Designing a minibinder against Helicobacter GrpE

How does a small protein hold on to a surface where greasy side chains sit among polar and charged ones? That was the problem posed by this site on Helicobacter GrpE, with leucines and tyrosines on its helices and an arginine on a nearby loop.

The target sequence was: MQAYELFLTLPPNLKQGLSNLFSENDPLAFLAIGTQGKNIEMLWDYTNNALKENKEGAQILVEIFYSLFGYYAKATPYKLDPLEVGQPYNPTKHQRHHSSLNASGNITQVLLRGYLHARNGEVKRQSIIKL

The starting binder, 91 residues long, was: MLKMSKPFQRIVESFLRFLDRHQDSNPAVGRLARDYEEPLEAALASGKISRAGLRSFLDQVSNTDFDDDFTEDDLDVLAAAYVAVEVVLDE

Backbone model:
Amino acid sequence: MQAYELFLTLPPNLKQGLSNLFSENDPLAFLAIGTQGKNIEMLWDYTNNALKENKEGAQILVEIFYSLFGYYAKATPYKLDPLEVGQPYNPTKHQRHHSSLNASGNITQVLLRGYLHARNGEVKRQSIIKL
Amino acid sequence: MLKMSKPFQRIVESFLRFLDRHQDSNPAVGRLARDYEEPLEAALASGKISRAGLRSFLDQVSNTDFDDDFTEDDLDVLAAAYVAVEVVLDE
Repeated sequence: MQAYELFLTLPPNLKQGLSNLFSENDPLAFLAIGTQGKNIEMLWDYTNNALKENKEGAQILVEIFYSLFGYYAKATPYKLDPLEVGQPYNPTKHQRHHSSLNASGNITQVLLRGYLHARNGEVKRQSIIKL
Repeated sequence: MLKMSKPFQRIVESFLRFLDRHQDSNPAVGRLARDYEEPLEAALASGKISRAGLRSFLDQVSNTDFDDDFTEDDLDVLAAAYVAVEVVLDE
């Protein structure tokens, strides 16, 4: 149960910021809440903000999101953006992180993968990348 | 046989209501309802469910290609059911 264990390791300021999203300390309750679509969106946004502010522990949030999304993706039509480093920047699916050295070209780093509807292609969240 | 916690029972109840909402209009849900509605109702009545039955259910949900007509609330029910079964099986 990786997401719950990772949540317990979060720095206190990041864990405190999630206290309104996660109201129980029970692993099943945590996972059931964390795999609701609106909470997946809120966690992605919270994680992106932590990355923008370069907060200590932001990478733990990234790992929590991927772990919870893994459950969500198995029972829903949503999937993570399958991008890889070296692929061209696509402004429909990707958002440049402010630390990017280039305005165009190929992806040099993936900071946080976005996700989309697998069948109709609707982008719910853009991947955060460096150019 | 595994004893079902109250949170798990509530997730199963939500899943049964999902089956009822869609079984007549969605063939994949109709197949799930045919195979699992009665066993899940029996499990709620007894408070217990088999580990083999849970594994079979998990495999069927993972291998079912659902249409995109479901609401966000429906998707939340599916995700919660999948997570609950996987957590119980890992105990």

The binder's fourth helix made most of the contacts, from target L28 and L31 across to target T76 and P77, while a binder loop reached target R119. Every structure and shift in binding was a computational prediction, never checked by experiment.

1. We began with A79V/E91Q. Binder A79, on helix 4, only grazed target T35, Y72 and A75, and the terminal E91 had no steady partner. The mutant ranked better and became the current lead. V79 rested against target T35 and Y72 while Q91 stayed free, so better filling probably outweighed the loss of a hydrogen bond from binder E72 to target Y78.

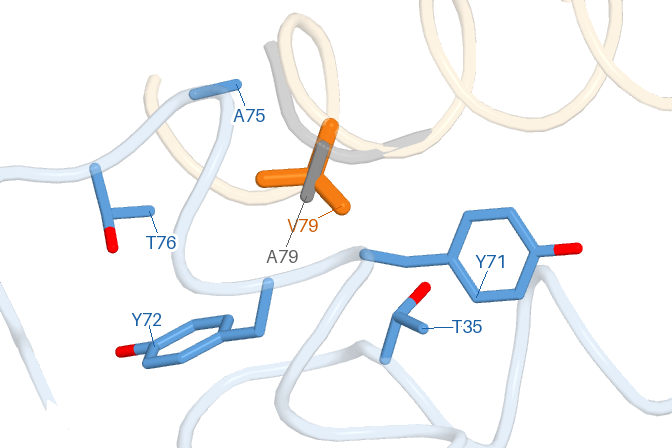
A79V is shown with the old side chain in gray, the new one in orange and target T35, Y72 and A75 in blue. Dashes in these pictures mark polar contacts in a single prediction; the description keeps to bonds found in a majority of the models.

2. Further along helix 4 came E86H/V87F. E86 had touched target Y71 and formed a salt bridge with target K74, and V87 had met target M1 and L28. The pair was predicted to improve binding and was kept. H86 retained only the tyrosine contact, while F87 spread over target P27, L28 and L31, a nonpolar patch that plausibly suited a broad ring.

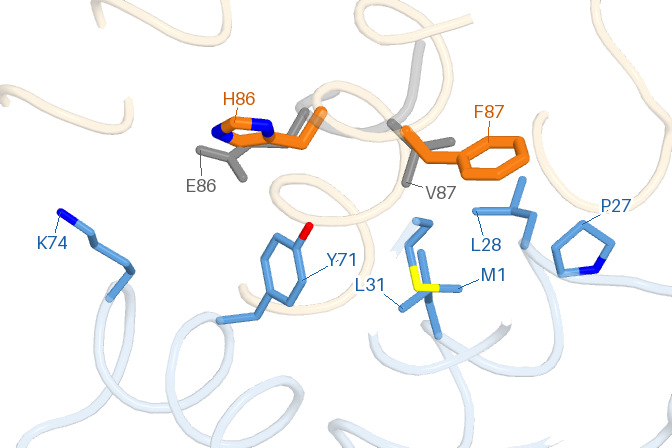
E86H/V87F appears with target P27, L28, L31, Y71 and K74.

3. F87A took that ring off target P27, L28 and L31. This mutant was predicted to bind far more weakly. Alanine hardly reached the patch, and as the only change it showed how much the current lead relied on phenylalanine.

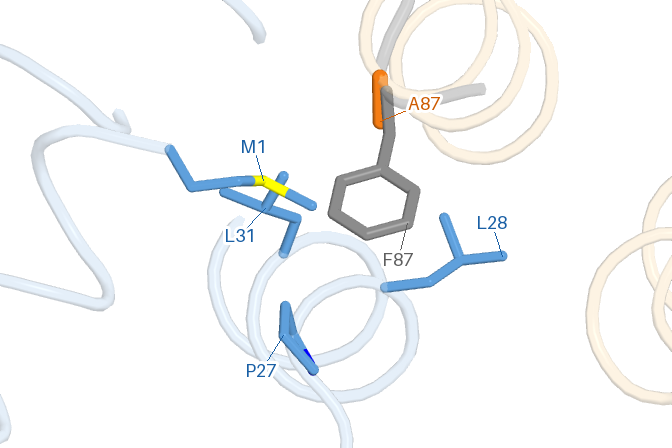
F87A appears with target M1, P27, L28 and L31.

4. V79S/A84T put hydroxyls where V79 met target T35 and Y72 and where A84 brushed target L28. It ranked worse. T84 settled against target L28, and S79 hydrogen-bonded to target T35 but left target Y72. The new bonds probably did not repay the lost nonpolar contact.

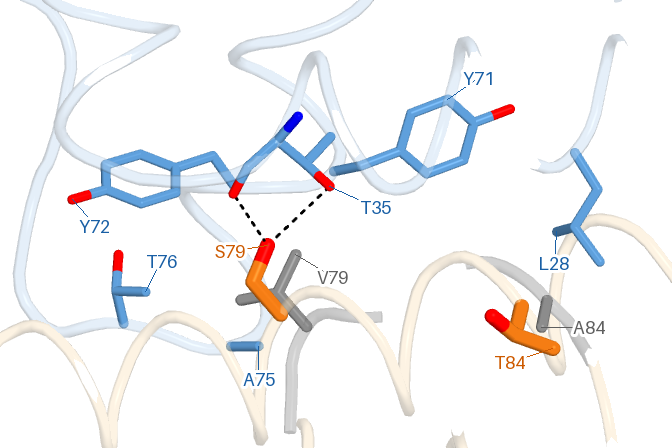
V79S/A84T is shown beside target L28, T35 and Y72.

5. V79T/F87V altered the valine on target T35 and Y72 and the ring on target P27, L28 and L31. The prediction was for much weaker binding. T79 kept both partners, but V87 held only target L28, making the missing ring the likelier cause.

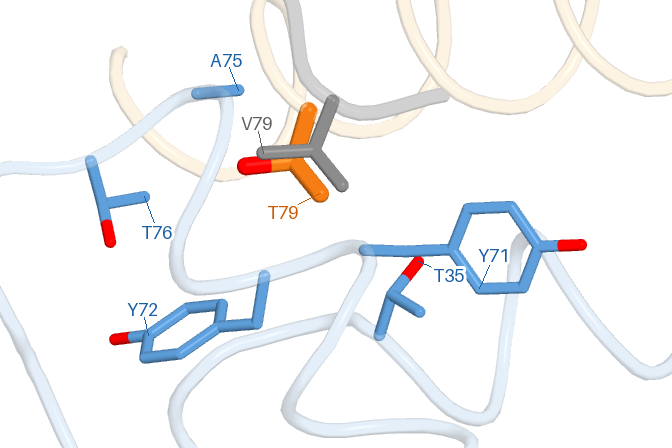
V79T is shown beside target T35 and Y72.

6. I11L/F87L placed leucines at I11, on helix 1 against target L28, and at F87, on the same patch. It ranked far worse. L11 lost steady contact, and L87 traded target P27 for M1. Shape apparently mattered as well as greasiness, though either change could have been responsible.

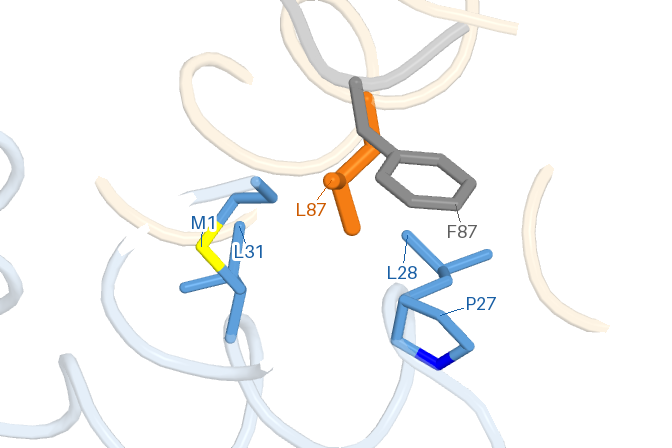
F87L appears with target M1, P27, L28 and L31.

7. F8E put a charge on helix 1, where F8 leaned on target L28. Predicted binding was essentially unchanged, and the current lead stayed. E8 still touched that leucine, suggesting this ring was dispensable. Elsewhere, binder E72 regained its bond to target Y78, and binder F87 slipped off target L31.

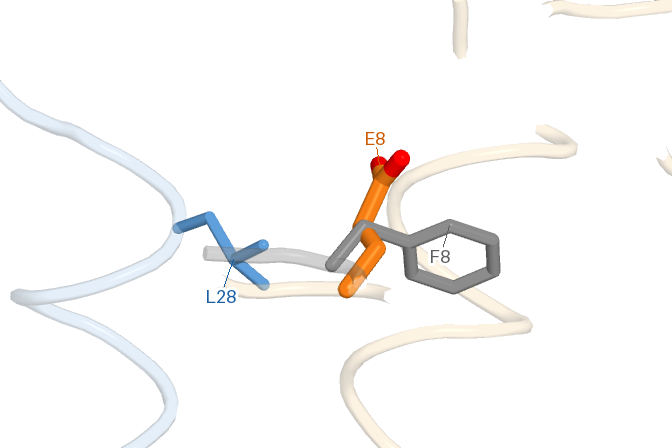
F8E is shown beside target L28.

8. A84G/D90S shortened two helix 4 residues: A84, which skimmed target L28, and D90, which had no lasting contact. Predicted to bind more tightly, it became the current lead. Neither position gained a partner, but binder P7 met target L28 and binder D69 formed a salt bridge with target R119, perhaps through a small shift in seating.

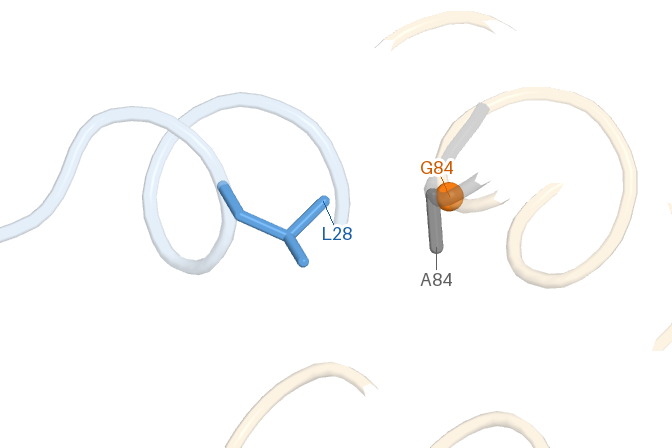
A84G is shown beside target L28.

9. V79Q/F87Y introduced an amide where V79 met target T35 and Y72, and a hydroxyl on the ring covering target P27, L28 and L31. It ranked far worse, and the binder could not be placed reliably. Larger, more polar groups may have fitted these spots poorly.

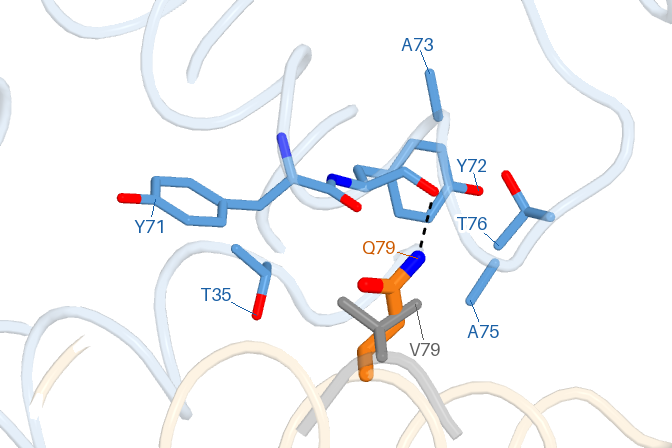
V79Q appears with target T35, Y72 and A75.

10. F18R/V77F changed residues on helices 1 and 4 that had no steady hold on the target. It was predicted to impair binding. Neither new residue made steady contact, but binder P7 and F8 left target L28, binder V61 and F66 reached target A75, and binder D65 replaced D69 at target R119. Any effect was presumably indirect.

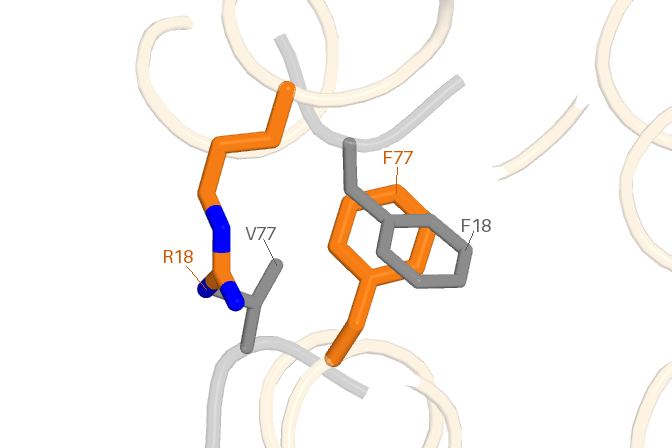
F18R/V77F is shown with the old binder laid onto the new pose and no target residue close enough to draw.

11. E72R/F87L reversed a helix 4 charge near the like-charged target E41 and replaced the ring on target P27, L28 and L31. The mutant ranked worse. R72 made a salt bridge with target E41, but L87 missed target P27, and binder P7, F8 and I11 all left target L28. The charge pair seemingly could not offset the lost packing.

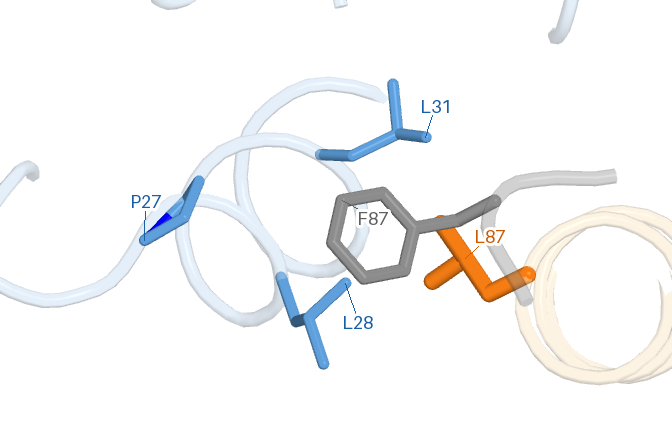
F87L appears with target P27, L28 and L31.

12. D76N/V83D moved a charge along helix 4. D76 had touched target Q36 and hydrogen-bonded to the backbone of target G37, and V83 had sat among target L31, T35 and Y71. Binding was predicted to be far weaker, with no trustworthy arrangement of the complex. Burying a carboxylate at position 83 was a likely cost, though it was not tested alone.

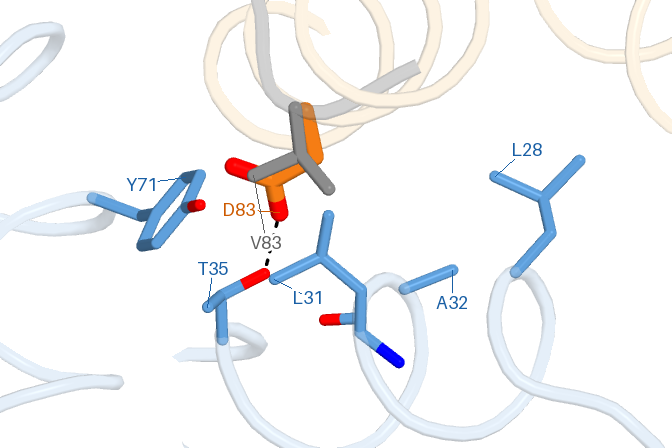
V83D is shown among target L31, T35 and Y71.

13. P7H/V79Y brought aromatic rings to P7, on helix 1 against target L28, and V79, against target T35 and Y72. It ranked far worse and gave no dependable binding geometry. Tyrosine may have overfilled the valine's space, but the histidine could also have contributed.

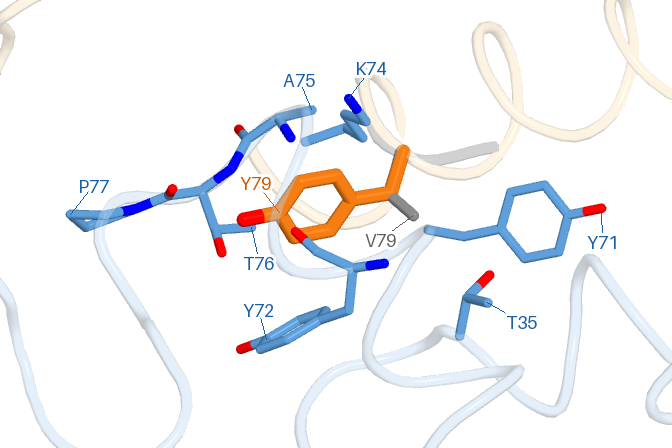
V79Y is laid onto the earlier design's pose, with target T35, Y72 and A75.

14. V88A trimmed a helix 4 residue with no steady target partner. It ranked better and was carried forward. A88 also stayed clear, leaving no direct explanation. Binder V61 and S62 on helix 3 reached target A75 and K74 respectively, binder D65 replaced D69 at target R119, and binder P7 and F8 left target L28.

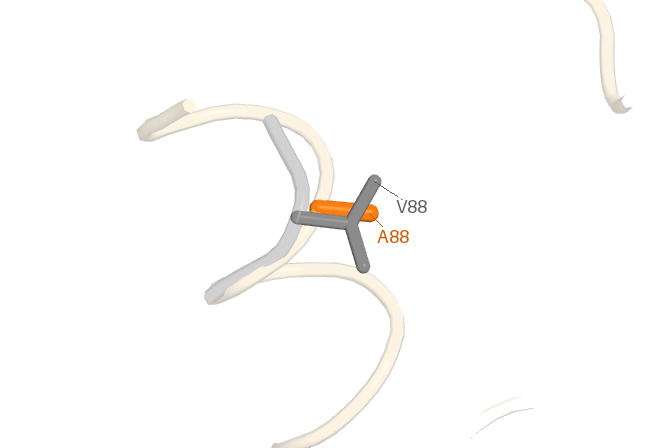
V88A is shown with no target residue close enough to draw.

15. D68Y replaced a loop aspartate that hydrogen-bonded to target H117 and formed a salt bridge with target R119. The change was predicted to impair binding. Y68 merely grazed the arginine, binder F66 lost its backbone bond to it, and the helix 3 contacts disappeared. A compact acid evidently suited this basic spot better.

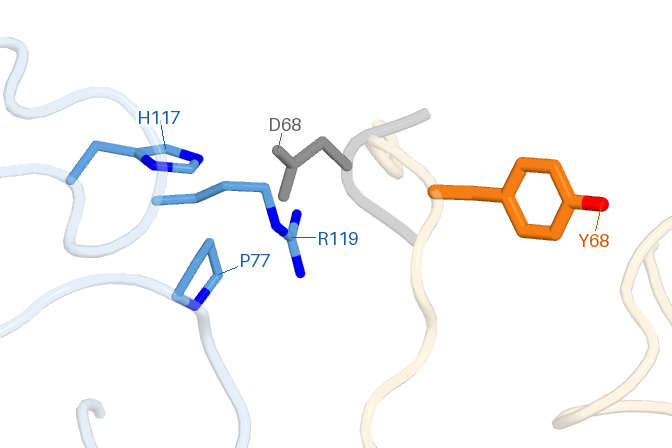
D68Y appears with target P77, H117 and R119.

16. L75F enlarged the helix 4 residue lying on target T76 and P77. Tighter binding was predicted, and this became the current lead. F75 kept the same partners, and binder P7 returned to target L28. Aromatic faces often stack well on proline, which may explain the gain.

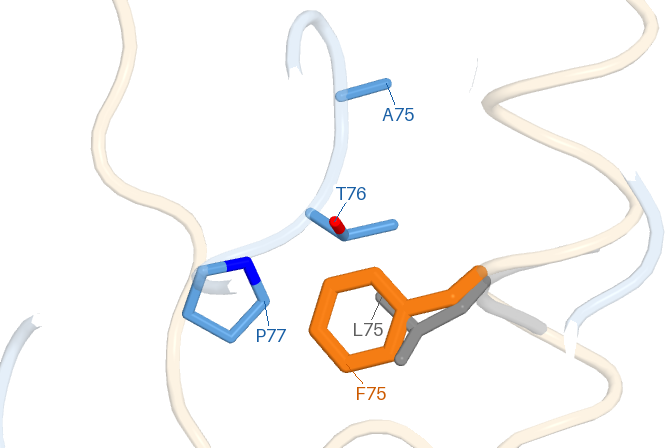
L75F is shown beside target A75, T76 and P77.

17. D76G removed the side chain that touched target Q36 and bonded to the backbone of target G37. It ranked worse. G76 made a backbone hydrogen bond to target Q36, but the original bond was gone and binder P7 left target L28. Glycine may also have loosened the helix here.

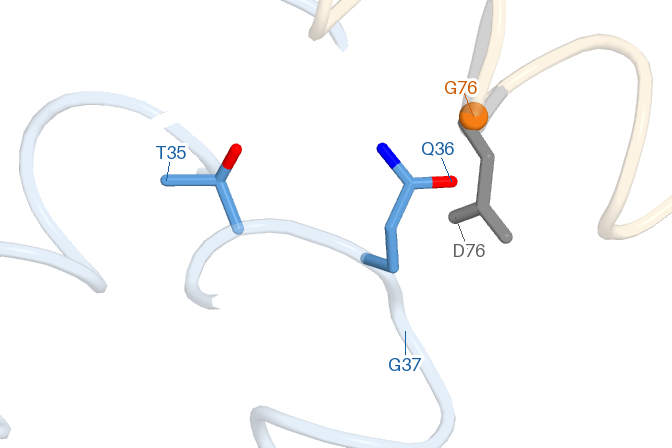
D76G appears with target T35, Q36 and G37.

18. L78F/Y82W added bulk on helix 4, where L78 met target A75 and Y82 met target Y71 and K74. It was predicted to impair binding severely. W82 kept its partners, but F78 scarcely reached target A75, and helix 3 lost its contacts. Despite new contacts from binder F66 and E72, the larger rings probably disturbed the fit.

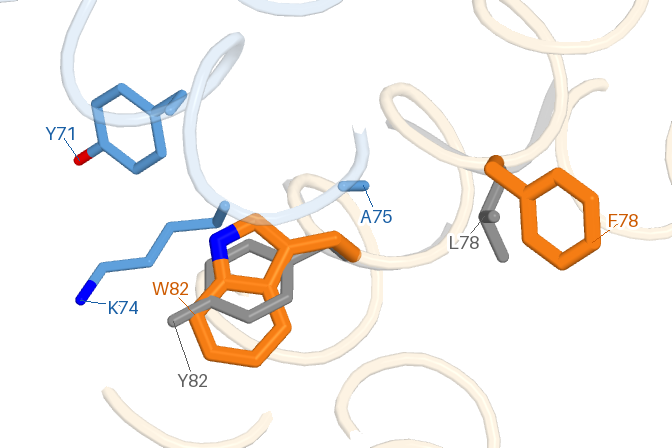
L78F/Y82W is shown beside target Y71, K74 and A75.

19. F75H put a polar ring where phenylalanine lay on target T76 and P77. The mutant was predicted to bind more weakly. H75 kept both contacts and hydrogen-bonded to the backbone of target A75, but binder V61 left that alanine and binder D68 lost its salt bridge to target R119. The new bond may not have repaid the cost of stripping water from histidine.

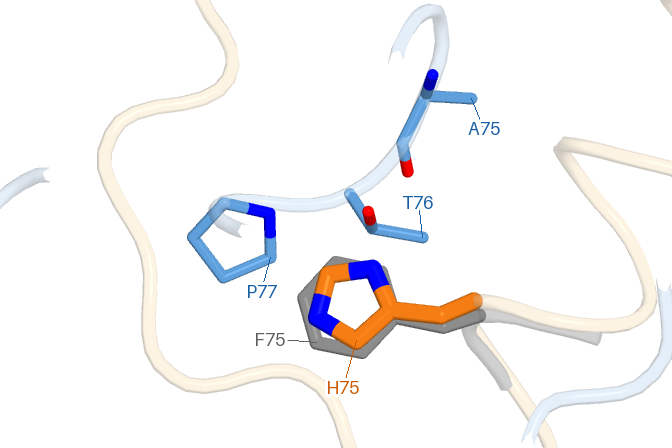
F75H appears with target A75, T76 and P77.

The best design was mutant 16, which carried L75F/A79V/A84G/E86H/V87F/V88A/D90S/E91Q. It ranked far better than the start, with a confidently predicted interface.

Its sequence was: MLKMSKPFQRIVESFLRFLDRHQDSNPAVGRLARDYEEPLEAALASGKISRAGLRSFLDQVSNTDFDDDFTEDDFDVLVAAYVGVHFALSQ

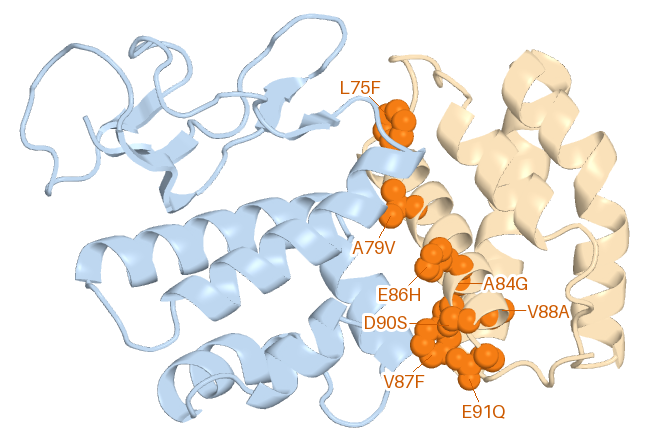
The final complex is shown with the target in pale blue, the binder in pale orange and side chains that differ from the start as orange spheres.

So what did this target want? The predictions favored a largely nonpolar face on binder helix 4, with phenylalanine at 87 over target P27 and L28 and at 75 over target T76 and P77. Between them, the favored designs had compact valines at 79 and 83 against target T35 and the nearby tyrosines, flanked by binder L78 and Y82. They also kept aspartates as polar anchors, at binder 76 for the backbone of target G37 and at binder 68 for target H117 and R119. Smaller residues near the end of helix 4 appeared to help indirectly.

The predictions disfavored shrinking binder F87, making position 75 polar or removing either anchor. On the less certain evidence of paired changes, they also argued against polar or bulky residues at 79, a charge at 83 and larger rings at 78 and 82. On this face, mutants that gave up nonpolar character or packing ranked worse even when they gained a hydrogen bond or a salt bridge.